The target, a LysR substrate-binding domain-containing protein from an unclassified Sphingobacterium: MENGKLDLGIMRAPIYSNELLTTPLFEDPMVIVGPSQVEFNSINFFNESFISFNQKYASEYHRLVINTCNRMGFEPKIVHQSNSMSSILELVAQGLGLAVVPYSTIKQYPHLNLKIMKLEIMDSKTEVILVSNIKSKNSALGEFIACIQKEYIDFNAS

The starting antibody Fv: VH: QVQLQESGPGLVKPSETLSLTCAVSGYSISDFYILGWIRQPPGKGLEWIGSIYPDGSTNYNPSLKSRVTISVDTSKNQFSLKLSSVTAADTAVYYCAGNGPGRVGLYNWGQGTLVTVSS VL: QSVLTQPPSVSAAPGQKVTISCSGSSSNLGKYGFSWYQQLPGTAPKRLIYDSKRRSSGIPDRFSGSKSGTSATLGITGLQTGDEADYYCGTFENPRTWVFGGGTKLEIK

The two are predicted to dock like this:
């Protein structure tokens, strides 16, 4: 985006750049995910191993995971940190632990056999944003962004 | 339509063990994530006694920990409280409570039972 | 001495509003969400608020909750005579230990 080759991108907040504008698309609640055979009503989360993003590379997501668990009334035991969502979810599917992830990310890995526990705390979430170049001269960009925003609003309302 | 109901002797002598049972109806006790006991001395506030999780592990109020045992009997759909070596200070209304996975705190409460410790 | 301090009582007229405070004395108390319980005379506590600001199912929006640091506030607007009760805040003192505030009696004039 900042190298001038792209007018628009989609990613998760936050972004820190003087040359980028951000436009919110939707909010994506956090869930607990486990291997497909997990019985969430037969475990104690204090005793379970959790897999999360590397704190040094994804400090905001790490903080969100810790805060989510604290608000659910426990401290997670993070036993492994990974740099990718695919690695986290693959380790969970293999039975090596639980994870706290955005709900929509699970749809990207339908081949993994995972079990989801939705949480009462629905404001534990990530924000998905459109990112555009603040100096863009493409006059159609504003209308295109509005169209994308409307598509996500209409989908969520149905 | 989850209902919790405390039962047990309403009168316990000093130095004996207070023993209460909470029966769960309208829901399987194995589907709760957290089950707990709370008490309220007459005219006073609520005091958390302890909680039990599905794996059988417990957390107890540190001021009571040496005297408290909480256990679950899934075959009877019940869980219980034992408080040993009681004194008059243990006179209270005793409540059981619980909640399912993915929920926060103790949402479902029993109606409470008064236990009086008197010689 | 409770680690969560509430005023012993508050009073207001029907139709007015009231706030009930819950002040924490430990730095750990701001880490977890607060719950609020209503105890009508002769009844078991009923959860009004969880996670500091979320209403339990069936609780009208005239009940609200908020958190600031290690402290929490319950707000009640449009007071009704049926709101006369004891109100308790609760939270984790640490991840394995729950604590209640001392309770606040709400009197409706």
């Amino acid at each position: 985006m900042e190298n001038g080759k792209l007018d628009l991108g989609i990613m998760r907040a936050p972004i820190y750049s003087n040359e980028l504008l951000t436009t919110p698309l939707f909010e994506d609640p956090m869930v607990i995910v486990g291997p497909s055979q997990v019985e969430f009503n037969s475990i104690n989360f204090f005793n379970e191993s959790f897999i999360s993003f590397n704190q040094k590379y994804a400090s905001e997501y790490h903080r969100l995971v810790i805060n989510t668990c604290n608000r659910m009334g426990f401290e997670p035991k993070i036993v492994h940190q990974s740099n990718s969502m695919s690695s986290i979810l693959e380790l969970v599917a293999q039975g090596l632990g639980l994870a706290v992830v955005p709900y929509s990310t699970i749809k990207q890995y339908p081949h993994l056999n995972l079990k989801i526990m939705k949480l009462e705390i629905m404001d534990s979430k990530t924000e998905v944003i459109l990112v555009s170049n603040i100096k863009s001269k493409n006059s159609a960009l504003g209308e295109f962004i509005a169209c994308i925003q409307k598509e996500y609003i209409d989908f969520n309302a149905s | 339509q989850v209902q919790l109901q405390e039962s047990g002797p309403g009168l316990v002598k000093p130095s004996e063990t207070l023993s209460l049972t909470c029966a769960v109806s309208g829901y399987s006790i194995s589907d709760f994530y957290i089950l707990g006991w709370i008490r309220q001395p007459p005219g006073k506030g609520l005091e958390w006694i302890g909680s039990i999780y599905p794996d059988g592990s417990t957390n107890y109020n540190p001021s009571l920990k040496s005297r408290v045992t909480i256990s679950v009997d899934t075959s009877k759909n019940q869980f219980s409280l034992k408080l040993s070596s009681v004194t008059a200070a243990d006179t209270a209304v005793y409540y059981c409570a619980g909640n399912g996975p993915g929920r926060v705190g103790l949402y479902n409460w029993g109606q409470g039972t008064l236990v009086t410790v008197s010689s | 001495q409770s680690v969560l301090t509430q005023p012993p009582s508050v009073s207001a007229a029907p139709g007015q509003k009231v706030t009930i405070s819950c002040s924490g004395s430990s730095s750990n108390l701001g880490k977890y969400g607060f719950s609020w319980y209503q105890q009508l005379p002769g009844t078991a506590p009923k959860r009004l608020i969880y996670d500091s600001k979320r209403r339990s199912s069936g609780i009208p929006d005239r009940f609200s909750g908020s958190k600031s640091g290690t402290s929490a506030t319950l707000g009640i607007t449009g007071l009704q005579t049926g709101d006369e009760a004891d109100y308790y805040c609760g939270t984790f003192e640490n991840p394995r230990t729950w604590v209640f505030g001392g309770g606040t009696k709400l009197e409706i004039k």

Antibody residues carry H: or L: for the heavy or light chain and are numbered sequentially along each; target residues have no prefix. All structures were modeled, and the effects on binding are estimates that no experiment has tested.

The site had two sides. Heavy-chain CDRs H1 and H2 lay against the partly helical stretch from F40 to N47, while the light chain covered the stretch from N70 to E75 and the acidic loop from E120 to D123. CDR-H3 reached between them, touching F40, N41, M72, M117 and E120. Each variant was built on the running best, initially this Fv, and compared with it.

The first variant was H:F32Y + H:Y33F + L:K31R. H:F32 had only grazed N41, H:Y33 had rested against F45 and hydrogen-bonded to its backbone, and L:K31 had touched N70 and formed a salt bridge with E75. The combination was predicted to weaken binding, and the complex could not be modeled reliably. Loss of the H:Y33 hydroxyl was a plausible cause, but the replacements could not be separated.

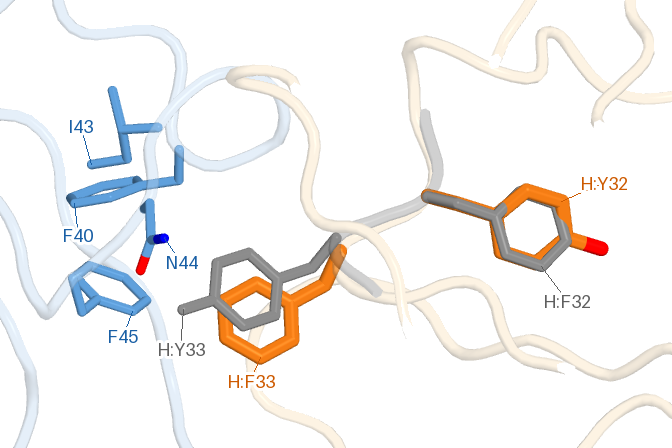
H:Y33F and H:F32Y beside target F40, I43, N44 and F45, with old side chains gray, new ones orange and target residues blue. Dashes in these pictures mark polar contacts in a single prediction; some don't hold up in repeat predictions, and the text doesn't count them.

In H:D31N + H:G102N, the aspartate had hydrogen-bonded to N41, and the glycine had made a main-chain hydrogen bond with the backbone of E120. Binding was predicted to weaken, again without a dependable pose. Glycine permits close approaches and backbone angles that other residues find difficult, so asparagine may have disturbed CDR-H3, though H:D31N could also have contributed.

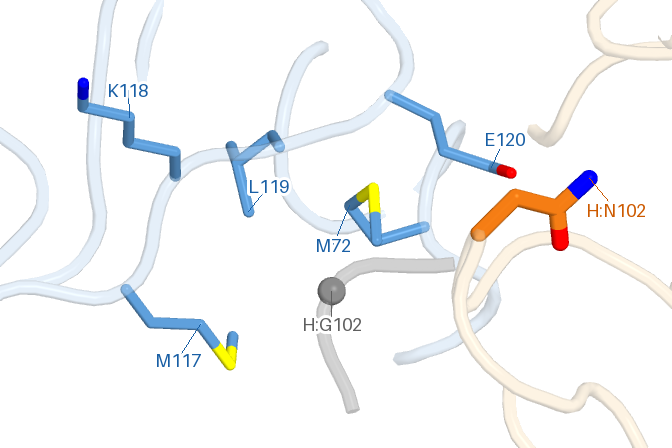
H:G102N, laid onto the earlier design's pose, near target M72 and M117 to E120.

L:D51T replaced an aspartate that formed a salt bridge with R71 and touched I121, but also sat near the like charge of D123. This replacement alone was predicted to weaken binding. The pose was too uncertain to read contacts from, but pairing with R71 was probably worth more than any relief from repulsion by D123.

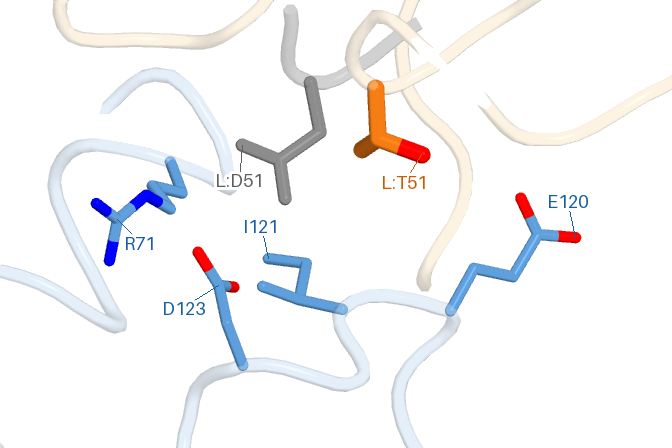
L:D51T with target R71, E120, I121 and D123.

L:G33A + L:R54F changed a CDR-L1 glycine with no consistent target contact and a CDR-L2 arginine that lay against M122. The pair was predicted to strengthen binding and became the running best. L:A33 now nestled against R71 and hydrogen-bonded to it, backbone to backbone, while L:F54 covered both M122 and D123. Alanine may have steadied its loop, and an aromatic ring is a natural partner for methionine, so either could have helped. Nearby contacts shifted too: H:D55 gained a hydrogen bond to N44, H:V104 moved from M72 onto E120, and L:Y32 met G73.

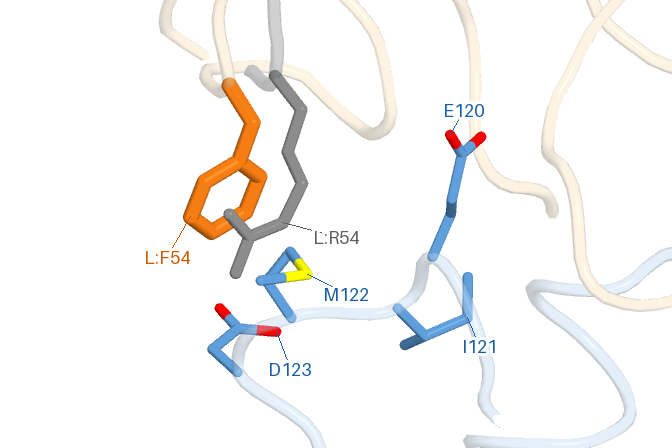
L:R54F beside target E120, I121, M122 and D123.

H:F32W + H:D55Y enlarged the residue at the edge of N41 and removed an aspartate that hydrogen-bonded to N44 and N47. Predicted binding was essentially unchanged, and neither replacement was kept. The tryptophan still only brushed N41, whereas H:Y55 spread over S42, I43 and N44. H:Y33 picked up contact with N41 and switched its hydrogen bond from the backbone of F45 to that of I43. The added packing may have been offset by lost hydrogen bonds, including those from H:D31 to N41 and H:S57 to N44.

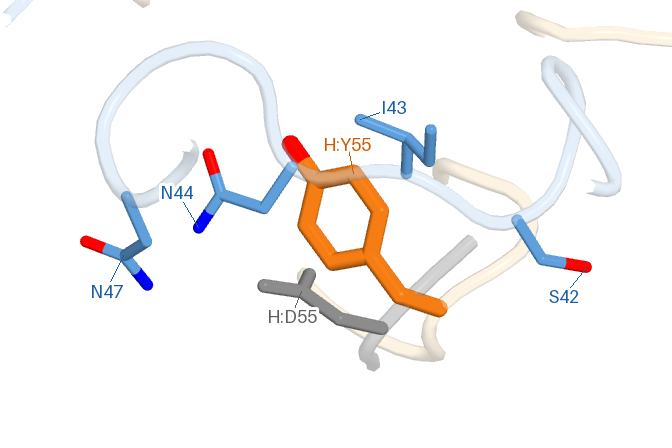
H:D55Y with target S42, I43, N44 and N47.

H:S30K altered a CDR-H1 residue whose backbone hydrogen-bonded to N41. It made no appreciable difference to predicted binding, so the serine stayed. Lysine kept the same bond, and H:Y53 regained an earlier contact with N44. Because this position engaged the target through its main chain, the side chain probably mattered little.

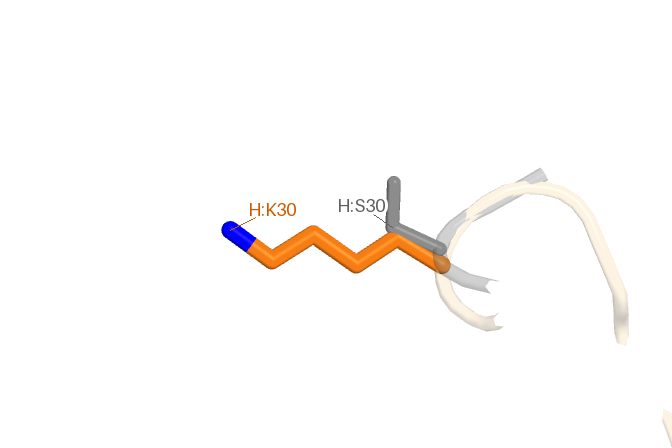
H:S30K, with no target residue close enough to be drawn.

In H:D55Y + H:P101V + L:T97S, the aspartate had bonded to N44 and N47, the proline had sat against F40, N41 and M117, and the threonine had made no steady contact. Together these were predicted to strengthen binding, and all three were carried forward. H:V101 retained the proline's partners and also reached F45, H:Y55 lay on I43 and N44, and L:S97 stayed clear of the target. H:Y33 again touched N41 and bonded to the I43 backbone, while the H:D31 and H:S57 hydrogen bonds were lost. Since H:D55Y had brought no net gain alongside H:F32W, a better fit of valine in the hydrophobic patch was an attractive explanation, though it was not isolated.

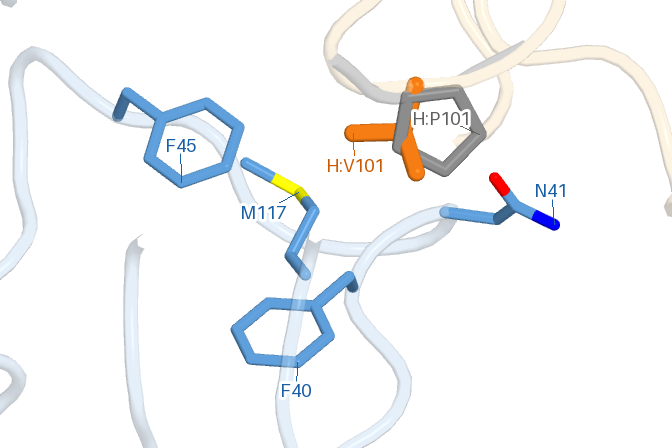
H:P101V among target F40, N41, F45 and M117.

H:Y33F + H:Y55S replaced both the tyrosine that touched N41 and F45 and bonded to I43, and the one covering I43 and N44. This was predicted to weaken binding substantially. H:F33 kept only F45, H:S55 scarcely reached S42, and H:V101 lost F45. Removing a hydroxyl and a neighboring ring together seemed to loosen the heavy chain's hold on this stretch.

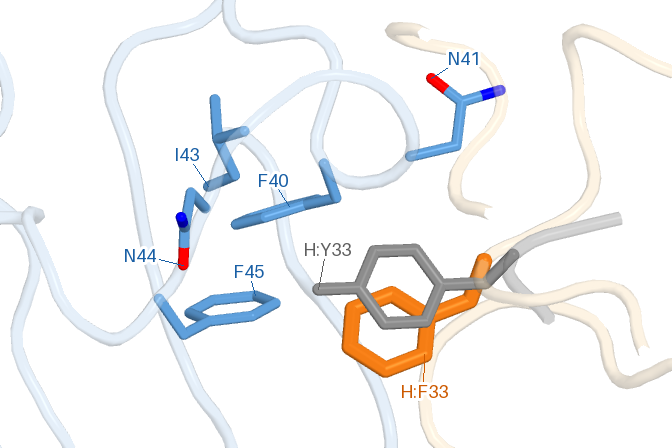
H:Y33F near target F40, N41, I43, N44 and F45.

H:Y33F + H:Y55D + L:F54R changed the same tyrosines, with their contacts from N41 to F45, and returned arginine to the position lying on M122 and D123. A large weakening of binding was predicted, and no trustworthy pose emerged. Both restored residues had been tolerated in the starting Fv, so the loss may have come from giving up several interactions on both sides of the site at once.

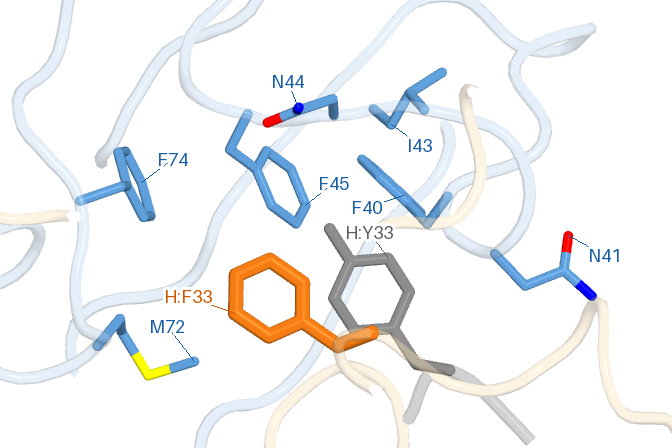
H:Y33F with target F40, N41, I43, N44, F45, M72 and F74.

H:Y33F + L:P95A paired removal of the hydroxyl bonded to I43 with replacement of a CDR-L3 proline resting on F46. Here too, binding was predicted to weaken sharply. H:F33 touched only F45, although L:A95 still met F46 and H:D31 recovered its bond to N41. Proline may have helped hold CDR-L3 in shape, something the contacts could not show.

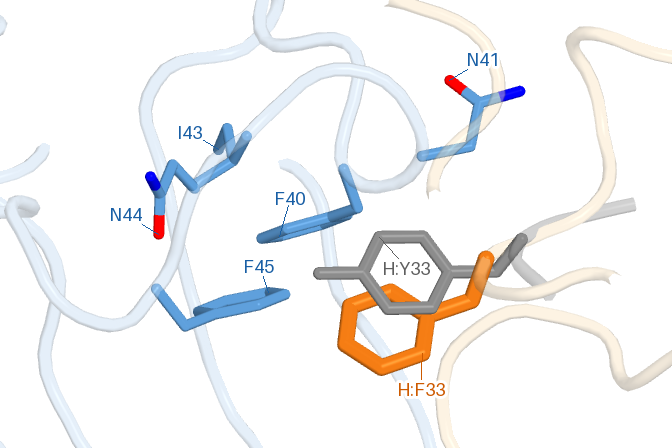
H:Y33F beside target F40, N41, I43, N44 and F45.

H:Y33F then appeared by itself, changing the tyrosine that contacted N41, F45 and the I43 backbone. It was predicted to weaken binding, though less than the preceding combinations. The ring stayed on F45, but the I43 bond and N41 contact disappeared, and a renewed bond from H:D31 to N41 did not compensate. This pointed to the hydroxyl as a useful anchor and suggested that H:Y55S and L:P95A had each added a cost of their own.

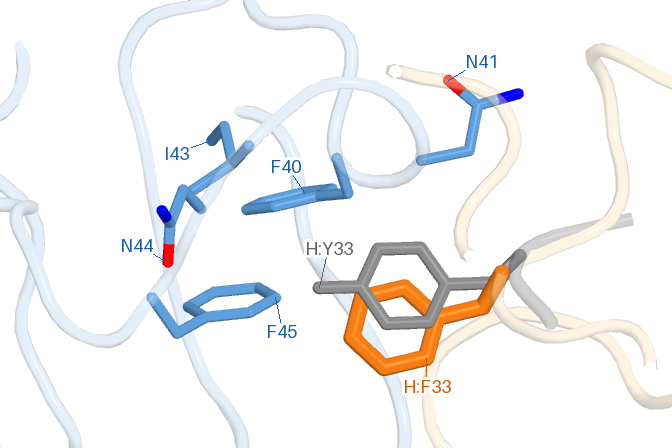
The single replacement H:Y33F with target F40, N41, I43, N44 and F45.

In H:Y55I + H:R103Y + L:Y32I, the heavy-chain tyrosine had covered I43 and N44, the arginine had lain along E120 and formed a salt bridge with it, and the light-chain tyrosine had touched G73. The set was predicted to weaken binding markedly. H:I55 reached only S42, H:Y103 touched E120 without a charge to pair with it, and L:I32 just skimmed N70. The bonds from H:Y33 to I43 and L:A33 to R71 also vanished. Hydrophobic bulk seemed a poor substitute for the flat rings and positive charge, though the individual costs were unresolved.

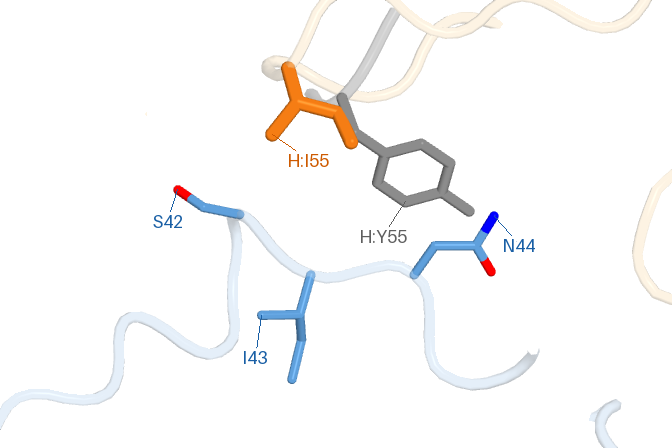
H:Y55I near target S42, I43 and N44.

H:Y55D + H:V101Y + H:G102Y changed the ring on I43 and N44, the valine among F40, N41, F45 and M117, and the glycine bonded to E120. Predicted binding weakened greatly, and the Fv could not be placed with confidence. Adjacent tyrosines may have been too bulky where CDR-H3 approached the target so closely, with the loss of H:Y55 perhaps adding to the effect.

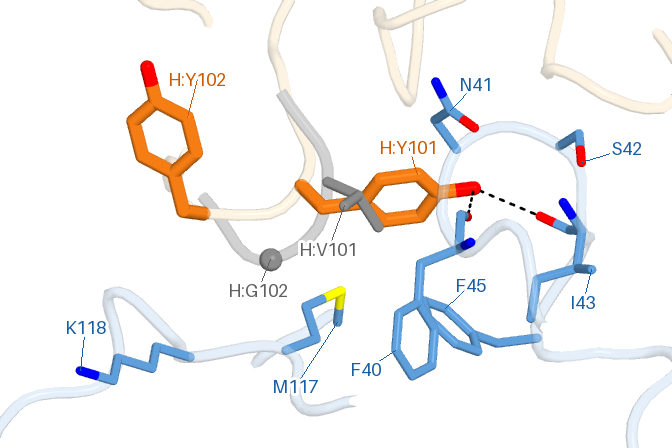
H:V101Y and H:G102Y with target F40, N41, S42, I43, F45, M117 and K118.

H:P54S replaced a CDR-H2 proline that leaned on N41. The replacement was predicted to strengthen binding, and this variant became the running best. Serine kept the contact and added a hydrogen bond to the N41 backbone, while H:Y55 extended onto S42 and L:K53 settled against D123. Proline has no hydrogen-bond donor, so a small polar residue probably suited this exposed stretch of main chain better.

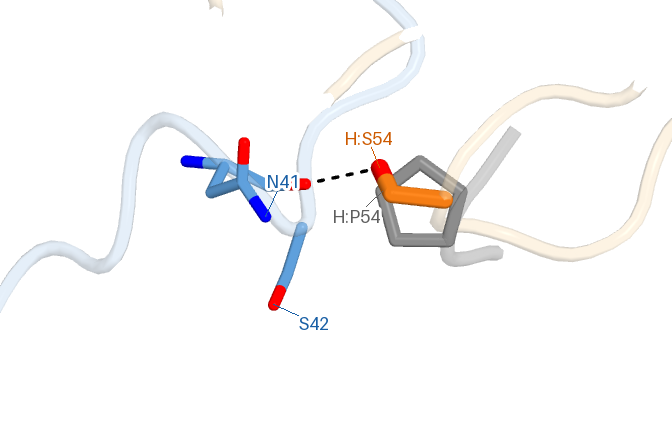
H:P54S beside target N41 and S42.

H:V101K + H:R103L put a charge in place of the valine contacting F40, N41, F45 and M117, and removed the arginine paired with E120. The pair was predicted to weaken binding considerably. H:K101 touched N41 and M117 but neither phenylalanine, and H:L103 had no stable contact. The backbone bonds from H:G102 and H:V104 to E120 and from L:A33 to R71 were lost as well. A charge in the hydrophobic patch and a missing one beside the glutamate probably unseated CDR-H3, although their shares could not be separated.

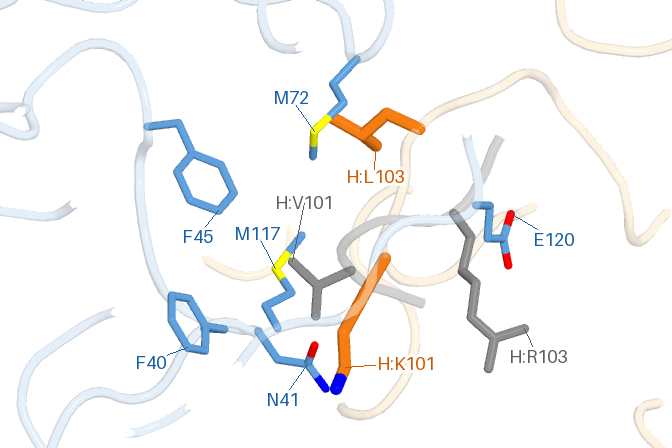
H:V101K and H:R103L with target F40, N41, F45, M72, M117 and E120.

The best design overall carried H:P54S + H:D55Y + H:P101V + L:G33A + L:R54F + L:T97S. It had a confidently modeled interface and was predicted to bind far more strongly than the starting Fv.

Its sequence: VH: QVQLQESGPGLVKPSETLSLTCAVSGYSISDFYILGWIRQPPGKGLEWIGSIYSYGSTNYNPSLKSRVTISVDTSKNQFSLKLSSVTAADTAVYYCAGNGVGRVGLYNWGQGTLVTVSS VL: QSVLTQPPSVSAAPGQKVTISCSGSSSNLGKYAFSWYQQLPGTAPKRLIYDSKFRSSGIPDRFSGSKSGTSATLGITGLQTGDEADYYCGTFENPRSWVFGGGTKLEIK

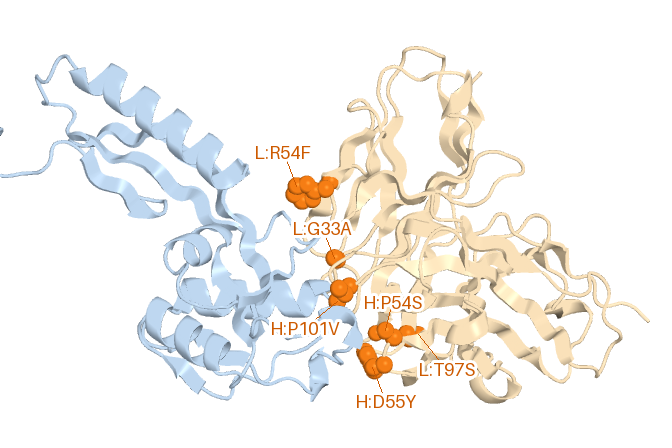
The whole final complex, with the target pale blue, the binder pale orange and side chains that differ from the start as orange spheres.

Against this target, the predictions favored hydrogen bonds to the exposed backbone of N41 and I43, supplied by serine at H:54 and tyrosine at H:33, and an aspartate at L:51 facing R71. Those preferences had the clearest support, coming from single replacements. Combined replacements suggested a compact hydrophobic residue at H:101 among F40, F45 and M117, aromatic rings at H:55 over S42 to N44 and at L:54 over M122, alanine at L:33 against R71, and proline at L:95 on F46. Around E120 they favored keeping glycine at H:102 and arginine at H:103. The best model also retained salt bridges from L:R47 to E120, L:K53 to D123 and L:K31 to E75, while H:30 tolerated a very different side chain. The changes to avoid, by these predictions, were removing the H:Y33 hydroxyl, neutralizing the partners of R71 or E120, and putting bulk or charge at H:101 or a larger residue at H:102.